The binder in this run covers a patch of a bacterial RelE/ParE family toxin, part of a type II toxin-antitoxin system. The patch is made of several strands, their neighbouring loops and a short helix near the end of the chain. It is rich in arginine, with hydrophobic side chains scattered among the charges.

The target's sequence: MAYAISYAASAATTLRKLGQRTARRLREAIGKLARAPRPPGFIQLKGGAGEMRIWVGDHRVIYEILDGEPVIMVPRIGHRREVYR

The starting binder, a nanobody: QVQLQESGGGLVQAGESLRLSCAASGGTSRLDEMGWFRQAPGKEREFVASIDVYTGKTYAMDFVKGRFTISRDNSKNTLYLQMNSLKPEDTAVYYCAALDIYGEYVKDTDMSYWGQGTQVTVSS

Here is the predicted structure of the unmutated complex.
Amino acid sequence: MAYAISYAASAATTLRKLGQRTARRLREAIGKLARAPRPPGFIQLKGGAGEMRIWVGDHRVIYEILDGEPVIMVPRIGHRREVYR
Amino acid sequence: QVQLQESGGGLVQAGESLRLSCAASGGTSRLDEMGWFRQAPGKEREFVASIDVYTGKTYAMDFVKGRFTISRDNSKNTLYLQMNSLKPEDTAVYYCAALDIYGEYVKDTDMSYWGQGTQVTVSS
């Protein structure tokens, strides 16, 4: 079964602000959730809705699996804090 | 909602140690990351160290590696910073911070909740 992918407005805005290469990498990795919503390295977060977290490079993707739709909702895409290295 | 309370600050001499604690309460189930920041007078607040709540992986700035150790007691929702070999340059207000899974990922701090801070003063 394949899920549809849906982005909340804030996540879509984050993707538009990223460079094209980074945004493409994120869209590709998120698109794979449609057929494999629990990829290696996923973590189920606590906090009411059962959100999941994956990393794509230095970006975290927060998502929710809505089995009844079926939809993967992506409410947040964030960047790991840049630290002095 | 989430409340962070630091403790353990104080006045010490160079070379001594302090351990900071941060008790988290409220709706802590949505926390993704916890960490320590510091702000010296007249300077911007700067990142010191953090820990991933789910994996326990830690991140620390090079200027504190080998001297400061961040840890977390998962059962008590308490974050620690063990500070050894303190230097006058470490003098600052130290803030506990936590990131909500839905927190703003804007470029400034990327943290959702902040404690009130605890003063650390290292005299030479």

Every structure and outcome here comes from computer prediction, and none has been tested by experiment. Residues are numbered sequentially along each chain, without an antibody numbering scheme, and CDR1, CDR2 and CDR3 are the nanobody's variable loops. Every swap is in the binder. Each mutant is built from and compared with the working design, meaning the best so far. At first that is the starting nanobody, which cannot be placed reliably on the target.

What happens with histidine in place of Asp52 in CDR2 and leucine in place of Tyr105 in CDR3?

Result: The mutant comes out behind in the prediction and is set aside. It removes a negative charge and an aromatic ring, but neither version has a dependable position on the target, so contacts cannot explain the difference.

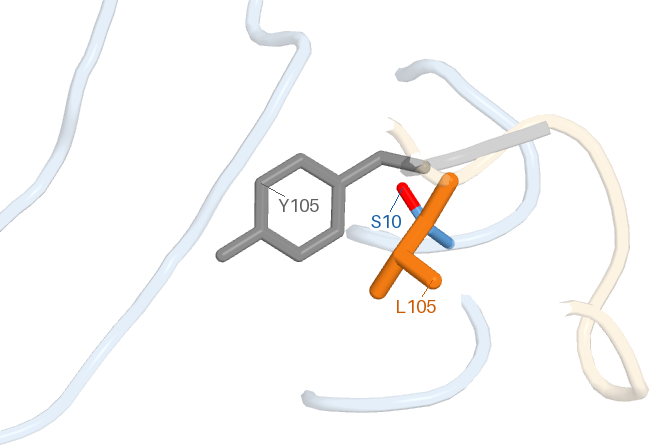
Leucine in place of Tyr105 near target Ser10, with the old binder laid onto the new pose; in close-ups the old side chain is gray, the new one orange and target residues blue. Only one of the repeated predictions is pictured each time, with dashes for its possible hydrogen bonds; the discussion ignores those that don't recur across predictions.

How does the binder fare with valine in place of Ile101 and phenylalanine in place of Tyr102, both in CDR3?

Result: It is a better predicted binder and becomes the working design. A credible complex now appears. Val101 rests against target Ile62, and its backbone hydrogen-bonds to target Arg76. Phe102 lies along the target's Leu45, Gly47, Gly48 and Glu51. Glycines leave the backbone exposed, which may suit a flat ring, though the credit cannot be divided between the swaps.

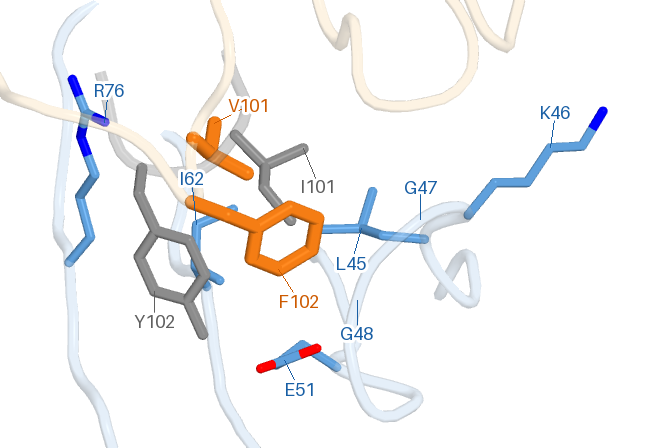
Valine in place of Ile101 and phenylalanine in place of Tyr102, with target Leu45, Gly47, Gly48, Glu51, Ile62 and Arg76.

What about alanine in place of Asp52 and arginine in place of Tyr105?

Result: This mutant falls far behind in the prediction and is dropped. In the working design, Asp52 forms a salt bridge with target Arg53, and Tyr105 leans on target Arg76. The mutant has no reliable placement. Removing an acid and adding a base plausibly both work against such a positive surface.

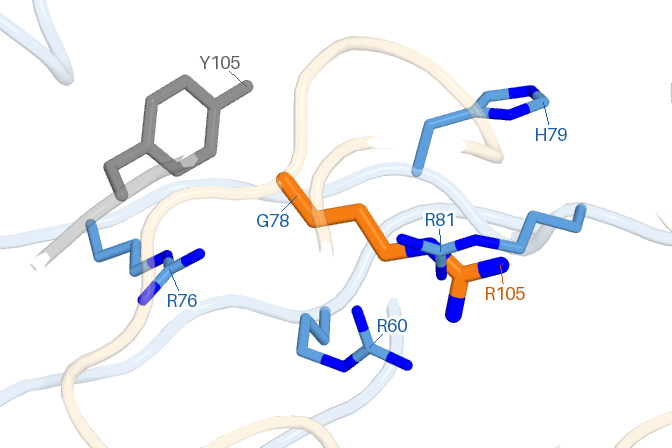
Arginine in place of Tyr105, laid onto the earlier design's pose, with target Arg60, Arg76, His79 and Arg81.

What follows from phenylalanine in place of Val101 and tryptophan in place of Met111, both in CDR3?

Result: The pair makes a poorer predicted binder and is not kept. Phe101 reaches target Leu45 as well as Ile62 but lacks the backbone bond to Arg76. Met111 lay against target Arg81, whereas Trp111 finds no lasting partner. The binder also moves, breaking the salt bridge from its Glu33 to target Arg60. Either swap could be responsible.

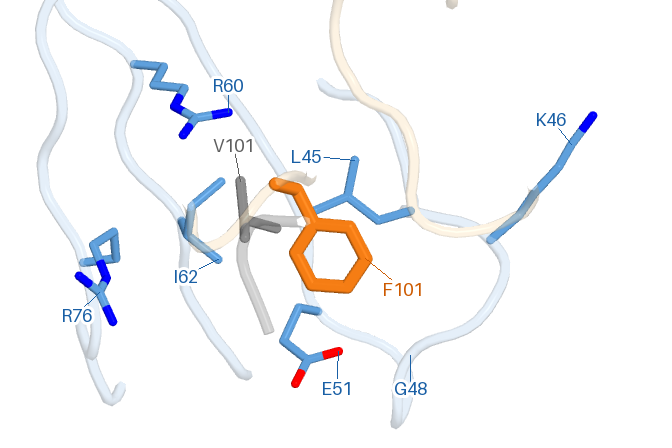
Phenylalanine in place of Val101, with target Leu45, Ile62 and Arg76.

How do glutamate in place of Tyr54 in CDR2 and asparagine in place of Asp100 in CDR3 turn out?

Result: The prediction puts them far behind, and both are discarded. Tyr54 covers target Ile43 and Leu45 and hydrogen-bonds to the backbone of target Lys46, while Asp100 only grazes target Arg76. The mutant cannot be placed with any certainty. Putting a charge where a ring covered hydrophobic residues seems the likelier cause, although Asn100 also removes a negative charge.

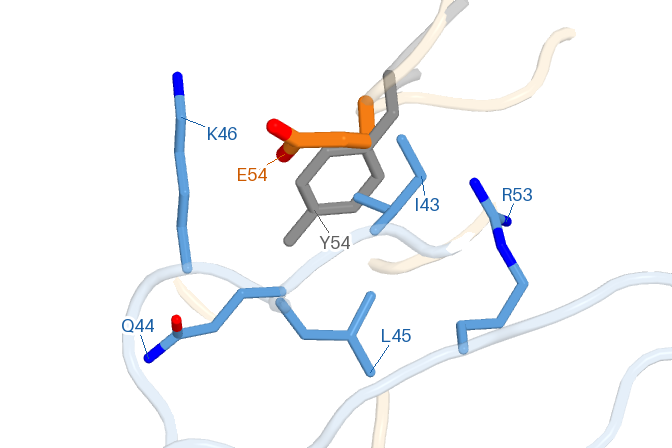
Glutamate in place of Tyr54, with target Ile43, Leu45 and Lys46.

What is the effect of glutamate in place of Asp32 in CDR1 and tryptophan in place of Tyr59 in CDR2?

Result: The mutant is about level in the prediction, so the working design stands. Glu32 keeps the aspartate's salt bridges to target Arg53 and Arg60 and also lies against Arg60, which binder Leu99 no longer does. Trp59 stays against target Arg80 but loses the tyrosine's hydrogen bond to it. Either acid appears able to serve at position 32.

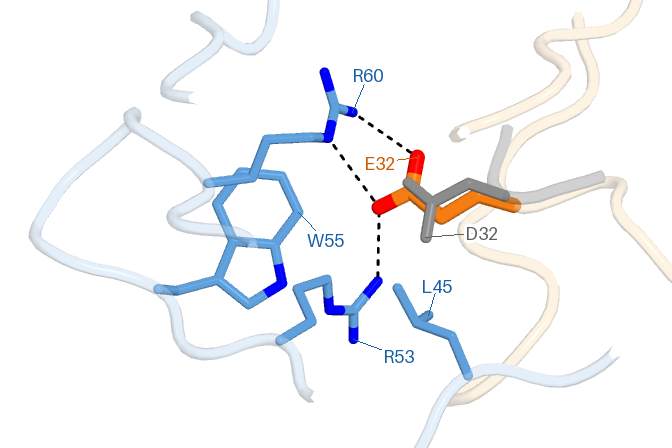
Glutamate in place of Asp32, with target Arg53, Trp55 and Arg60.

What does asparagine in place of Tyr105 do on its own?

Result: Predicted binding is essentially unchanged, and the swap is not adopted. The tyrosine's contact with target Arg76 disappears, and the smaller asparagine makes no consistent contact. This suggests that the ring contributes little in this pose.

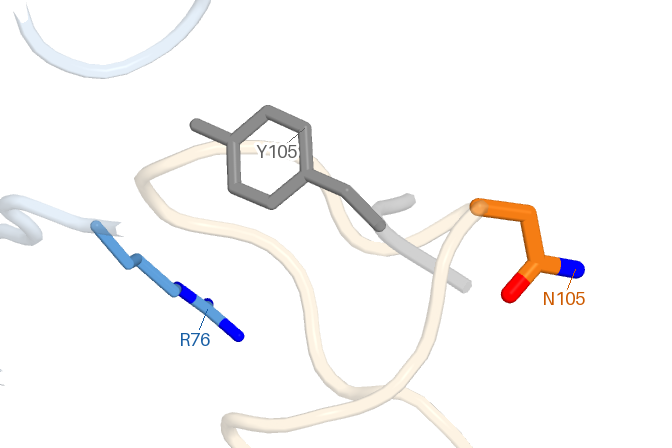
Asparagine in place of Tyr105, with target Arg76.

And tryptophan in place of Val101?

Result: This mutant comes out ahead in the prediction and is the new working design. Trp101 keeps the contact with target Ile62 and extends across Leu45, Gly48 and Glu51. It trades the backbone bond to target Arg76 for a hydrogen bond to the backbone of target Lys46. The binder resettles, and its Phe102 gives up the loop residues that Trp101 now covers. Tryptophan probably suits the spot because it combines a broad face with a ring NH, a donor that valine and phenylalanine side chains lack.

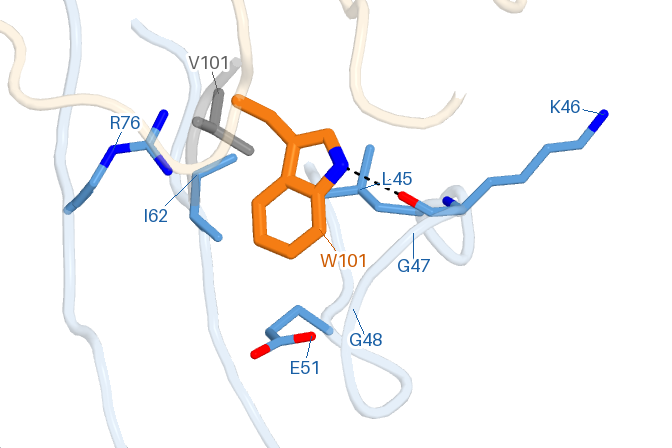
Tryptophan in place of Val101, with target Leu45, Lys46, Gly48, Glu51 and Ile62.

What comes of tyrosine in place of Glu104 and histidine in place of Val106, both in CDR3?

Result: Together they give a better predicted binder, and both are carried forward. Neither old residue held the target consistently. Tyr104 settles against target Ile62, Arg76 and Val83, bonds through its own backbone to Arg76, and hydrogen-bonds to the backbone of target Ile77 and Gly78. His106 hydrogen-bonds to target Glu51. As the binder adjusts, its Glu33 and framework Phe37 engage target Tyr84. Tyrosine's ring and hydroxyl seem well matched to this partly hydrophobic, partly polar site, but histidine may share the credit.

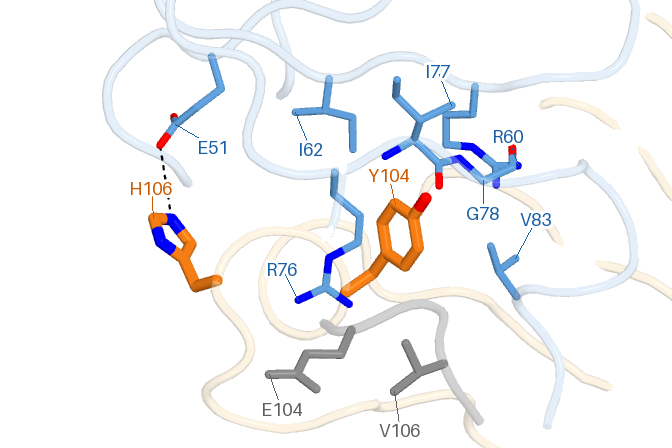
Tyrosine in place of Glu104 and histidine in place of Val106, with target Glu51, Ile62, Arg76, Ile77, Gly78 and Val83.

How does the design respond to isoleucine in place of Thr55 in CDR2 and proline in place of Ala98 in CDR3?

Result: It comes out behind in the prediction, and neither swap stays. Thr55 brushes target Arg53, and Ile55 adds only glancing contact with target Ile43 and Trp55. Pro98 loses the alanine's light touch on target Tyr84. Some contacts form elsewhere, but hydrogen bonds from binder Glu33 to target Tyr84 and from binder Tyr59 to target Arg80 vanish. Proline's rigidity may disturb the base of CDR3.

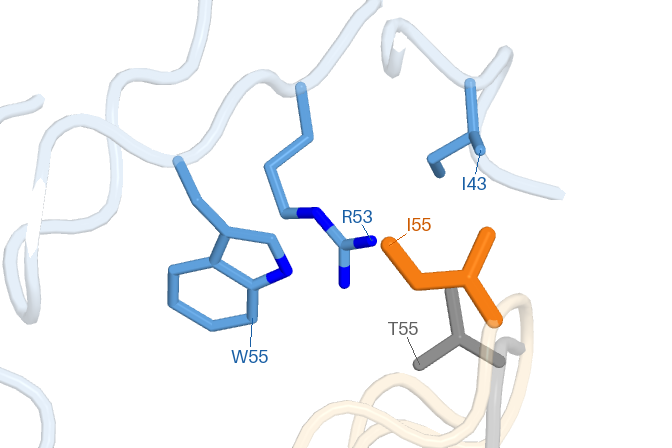
Isoleucine in place of Thr55, with target Ile43, Arg53 and Trp55.

Where do alanine in place of Asp52 and arginine in place of Tyr104 leave the binder?

Result: It is a far poorer predicted binder, with no trustworthy position on the target, and is dropped. Asp52 had a salt bridge to target Arg53 and a hydrogen bond to target Trp55, neither of which alanine's side chain can make. Arginine brings a positive charge to where Tyr104 sat beside target Arg76. Both changes may contribute.

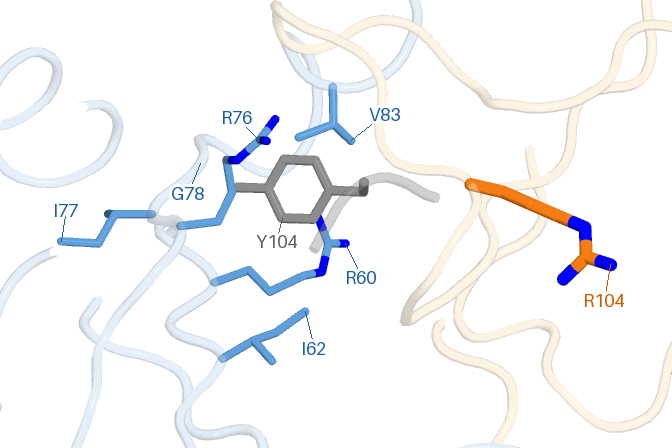
Arginine in place of Tyr104, laid onto the earlier design's pose, with target Arg60, Ile62, Arg76 and Val83.

What happens with proline in place of Leu99 in CDR3 and aspartate in place of Tyr104?

Result: The mutant lands far behind in the prediction and goes no further. Pro99 retains the leucine's contacts with target Val83 and Tyr84 but not with Arg60. Asp104 holds none of the tyrosine's partners, and the binder slips into a different position. Nearby arginines are apparently not enough to make an acid useful here.

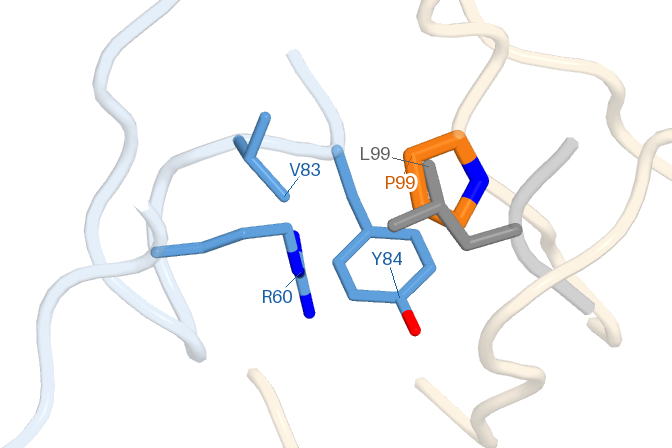
Proline in place of Leu99, with target Arg60, Val83 and Tyr84.

What about isoleucine in place of Trp101 and glutamate in place of Tyr104?

Result: Predicted binding is much poorer, and the working design is unchanged. Ile101 touches target Leu45 and Ile62 and regains the backbone bond to Arg76, but loses the tryptophan's hold on Lys46, Gly48 and Glu51. Glu104 makes no stable contact. The binder moves, and its Glu33 and Phe37 let go of target Tyr84. The likely cost is losing both large rings at once.

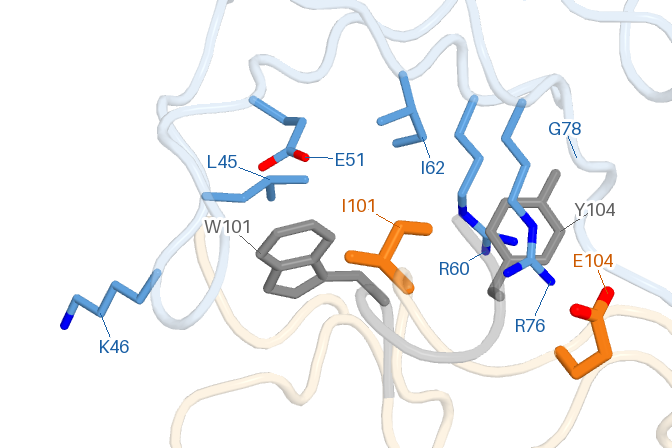
Isoleucine in place of Trp101 and glutamate in place of Tyr104, with target Leu45, Lys46, Glu51, Ile62 and Arg76.

What does valine in place of Tyr104 do alone?

Result: It makes a poorer predicted binder, so tyrosine stays. Valine only skims target Arg76, leaving Ile62, Val83 and the tyrosine's hydrogen bonds behind. Binder His106 also loses its bond to target Glu51. This single swap shows that Tyr104 matters to the prediction, probably through its reach and its hydroxyl.

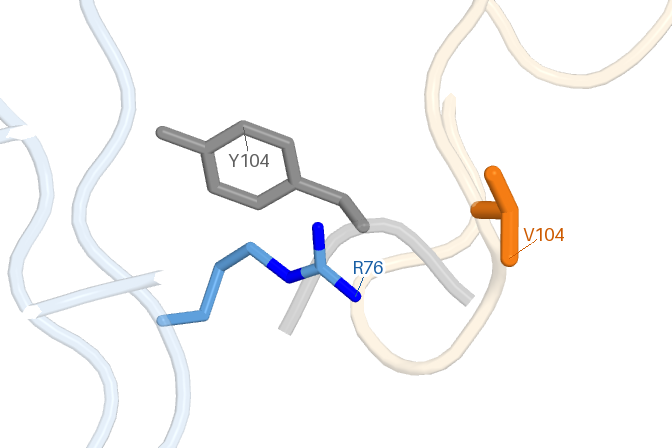
Valine in place of Tyr104, with the old binder laid onto the new pose and target Arg76 drawn.

How do phenylalanine in place of Tyr54 and threonine in place of Tyr104 compare with the working design?

Result: They trail far behind in the prediction and are not kept. Phe54 still covers target Ile43, Leu45 and Lys46 but, lacking a hydroxyl, loses the bond to the Lys46 backbone. Of the tyrosine's contacts, Thr104 preserves only the backbone bond to target Arg76. The drop exceeds that with Val104, hinting that the hydroxyl at 54 counts too, though threonine could be responsible.

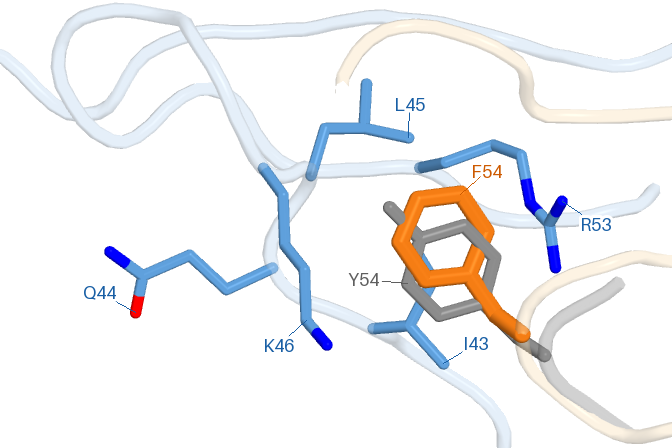
Phenylalanine in place of Tyr54, with target Ile43, Leu45 and Lys46.

What follows from threonine in place of Ser50 in CDR2 and threonine in place of Tyr105?

Result: The mutant moves ahead in the prediction and takes over as the working design. Ser50 hardly reached target Arg80, whereas Thr50 rests against target Tyr84 and hydrogen-bonds to it. Binder Glu33 and framework Phe47 also close around that ring. Tyr105 had come to touch target Glu51, Ile62, Glu64 and Pro75, with a hydrogen bond to Glu64, and Thr105 keeps only Pro75. The snugger fit around Tyr84 may outweigh that loss, but neither swap is tested alone.

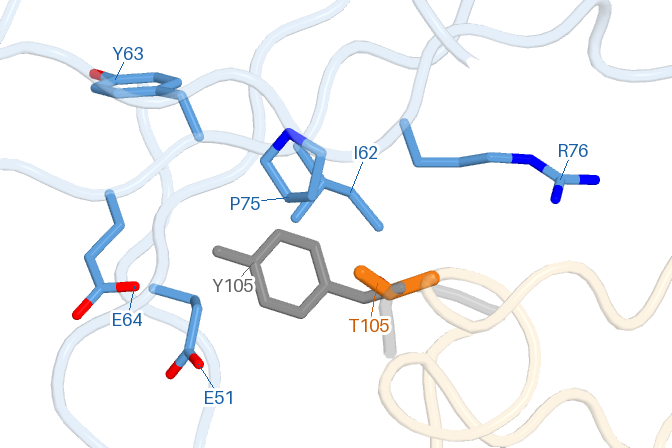
Threonine in place of Tyr105, with target Glu51, Ile62, Glu64 and Pro75.

What is the effect of tryptophan in place of Tyr59 and tyrosine in place of Met111?

Result: This is a far poorer predicted binder, and it is set aside. Tyr59 lay against target Arg80, Arg81 and Tyr84 and hydrogen-bonded to Arg81, while Trp59 keeps only Arg80. Met111 touched target Tyr84, but Tyr111 merely brushes Arg81. The binder shifts, and its Glu33 and Phe37 lose Tyr84 too. Trp59 was tolerated in an earlier mutant, so the cause may be the ring at 111 or the now closer fit around Tyr84.

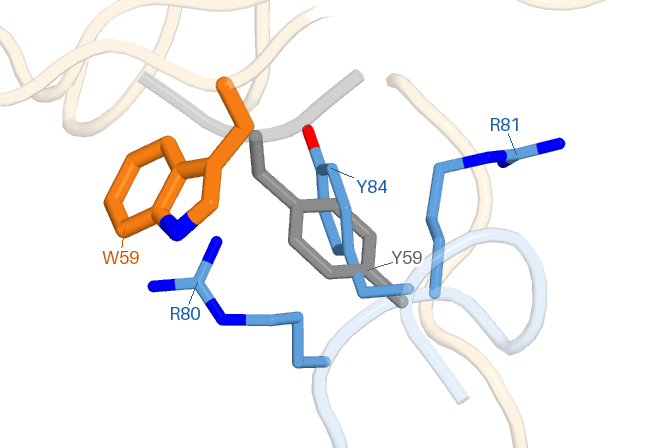
Tryptophan in place of Tyr59, with target Arg80, Arg81 and Tyr84.

How does the binder fare with threonine in place of Arg30 in CDR1 and glutamate in place of Asp108 in CDR3?

Result: It falls well behind in the prediction, by a large margin, and both swaps are discarded. Thr30 still touches target Gly47 but loses the arginine's hydrogen bond to its backbone. Glu108 gives up the aspartate's faint contact with target Arg76. Farther off, binder Thr50 loses its bond to target Tyr84. These modest changes do not fully explain so large a drop.

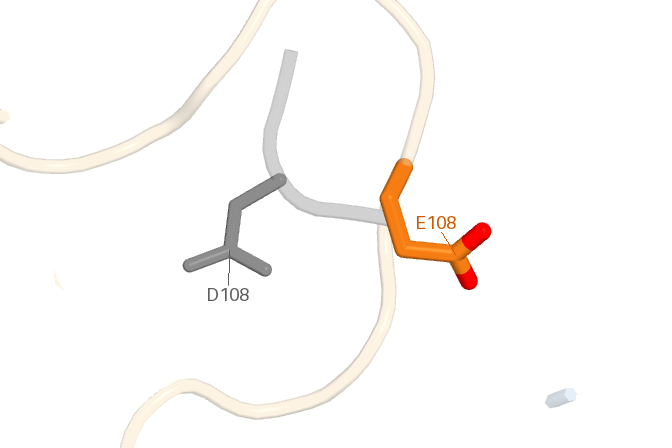
Glutamate in place of Asp108, with the old binder laid onto the new pose and no target residue close enough to draw.

The best design overall is the working design that gained Thr50 and Thr105, and it also carries Trp101, Phe102, Tyr104 and His106. It is a far better predicted binder than the starting nanobody, and its interface is modelled with confidence.

Its sequence: QVQLQESGGGLVQAGESLRLSCAASGGTSRLDEMGWFRQAPGKEREFVATIDVYTGKTYAMDFVKGRFTISRDNSKNTLYLQMNSLKPEDTAVYYCAALDWFGYTHKDTDMSYWGQGTQVTVSS

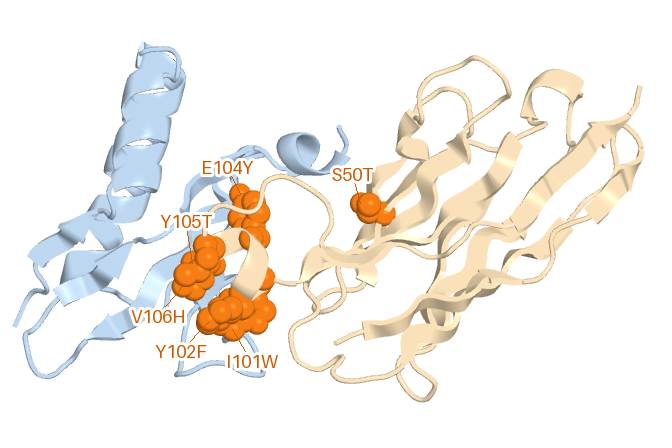
The whole final complex, with the target pale blue, the binder pale orange and side chains that differ from the start as orange spheres.

What does this target want from a binder?

The predictions favor aromatic side chains that can also hydrogen-bond. The best evidence, from single swaps, is for binder Trp101 across the target loop from Leu45 to Glu51, and binder Tyr104 among target Arg60, Ile62, Arg76 and Val83. Binder Tyr54 similarly covers target Ile43 and Leu45 and bonds to the Lys46 backbone, while binder Arg30 bonds to the backbone of target Gly47.

They also favor acids at binder positions 32, 33 and 52, facing target Arg53 and Arg60, and a close enclosure of target Tyr84 by binder Glu33, Phe37, Phe47, Thr50, Tyr59 and Met111. A small residue suffices at binder position 105.

The predictions argue against small or charged residues at binder position 104. With less certainty, because these swaps came in pairs, they also disfavor removing Asp52, Tyr54 or Arg30, putting proline at 98 or 99, and placing a large ring at 111.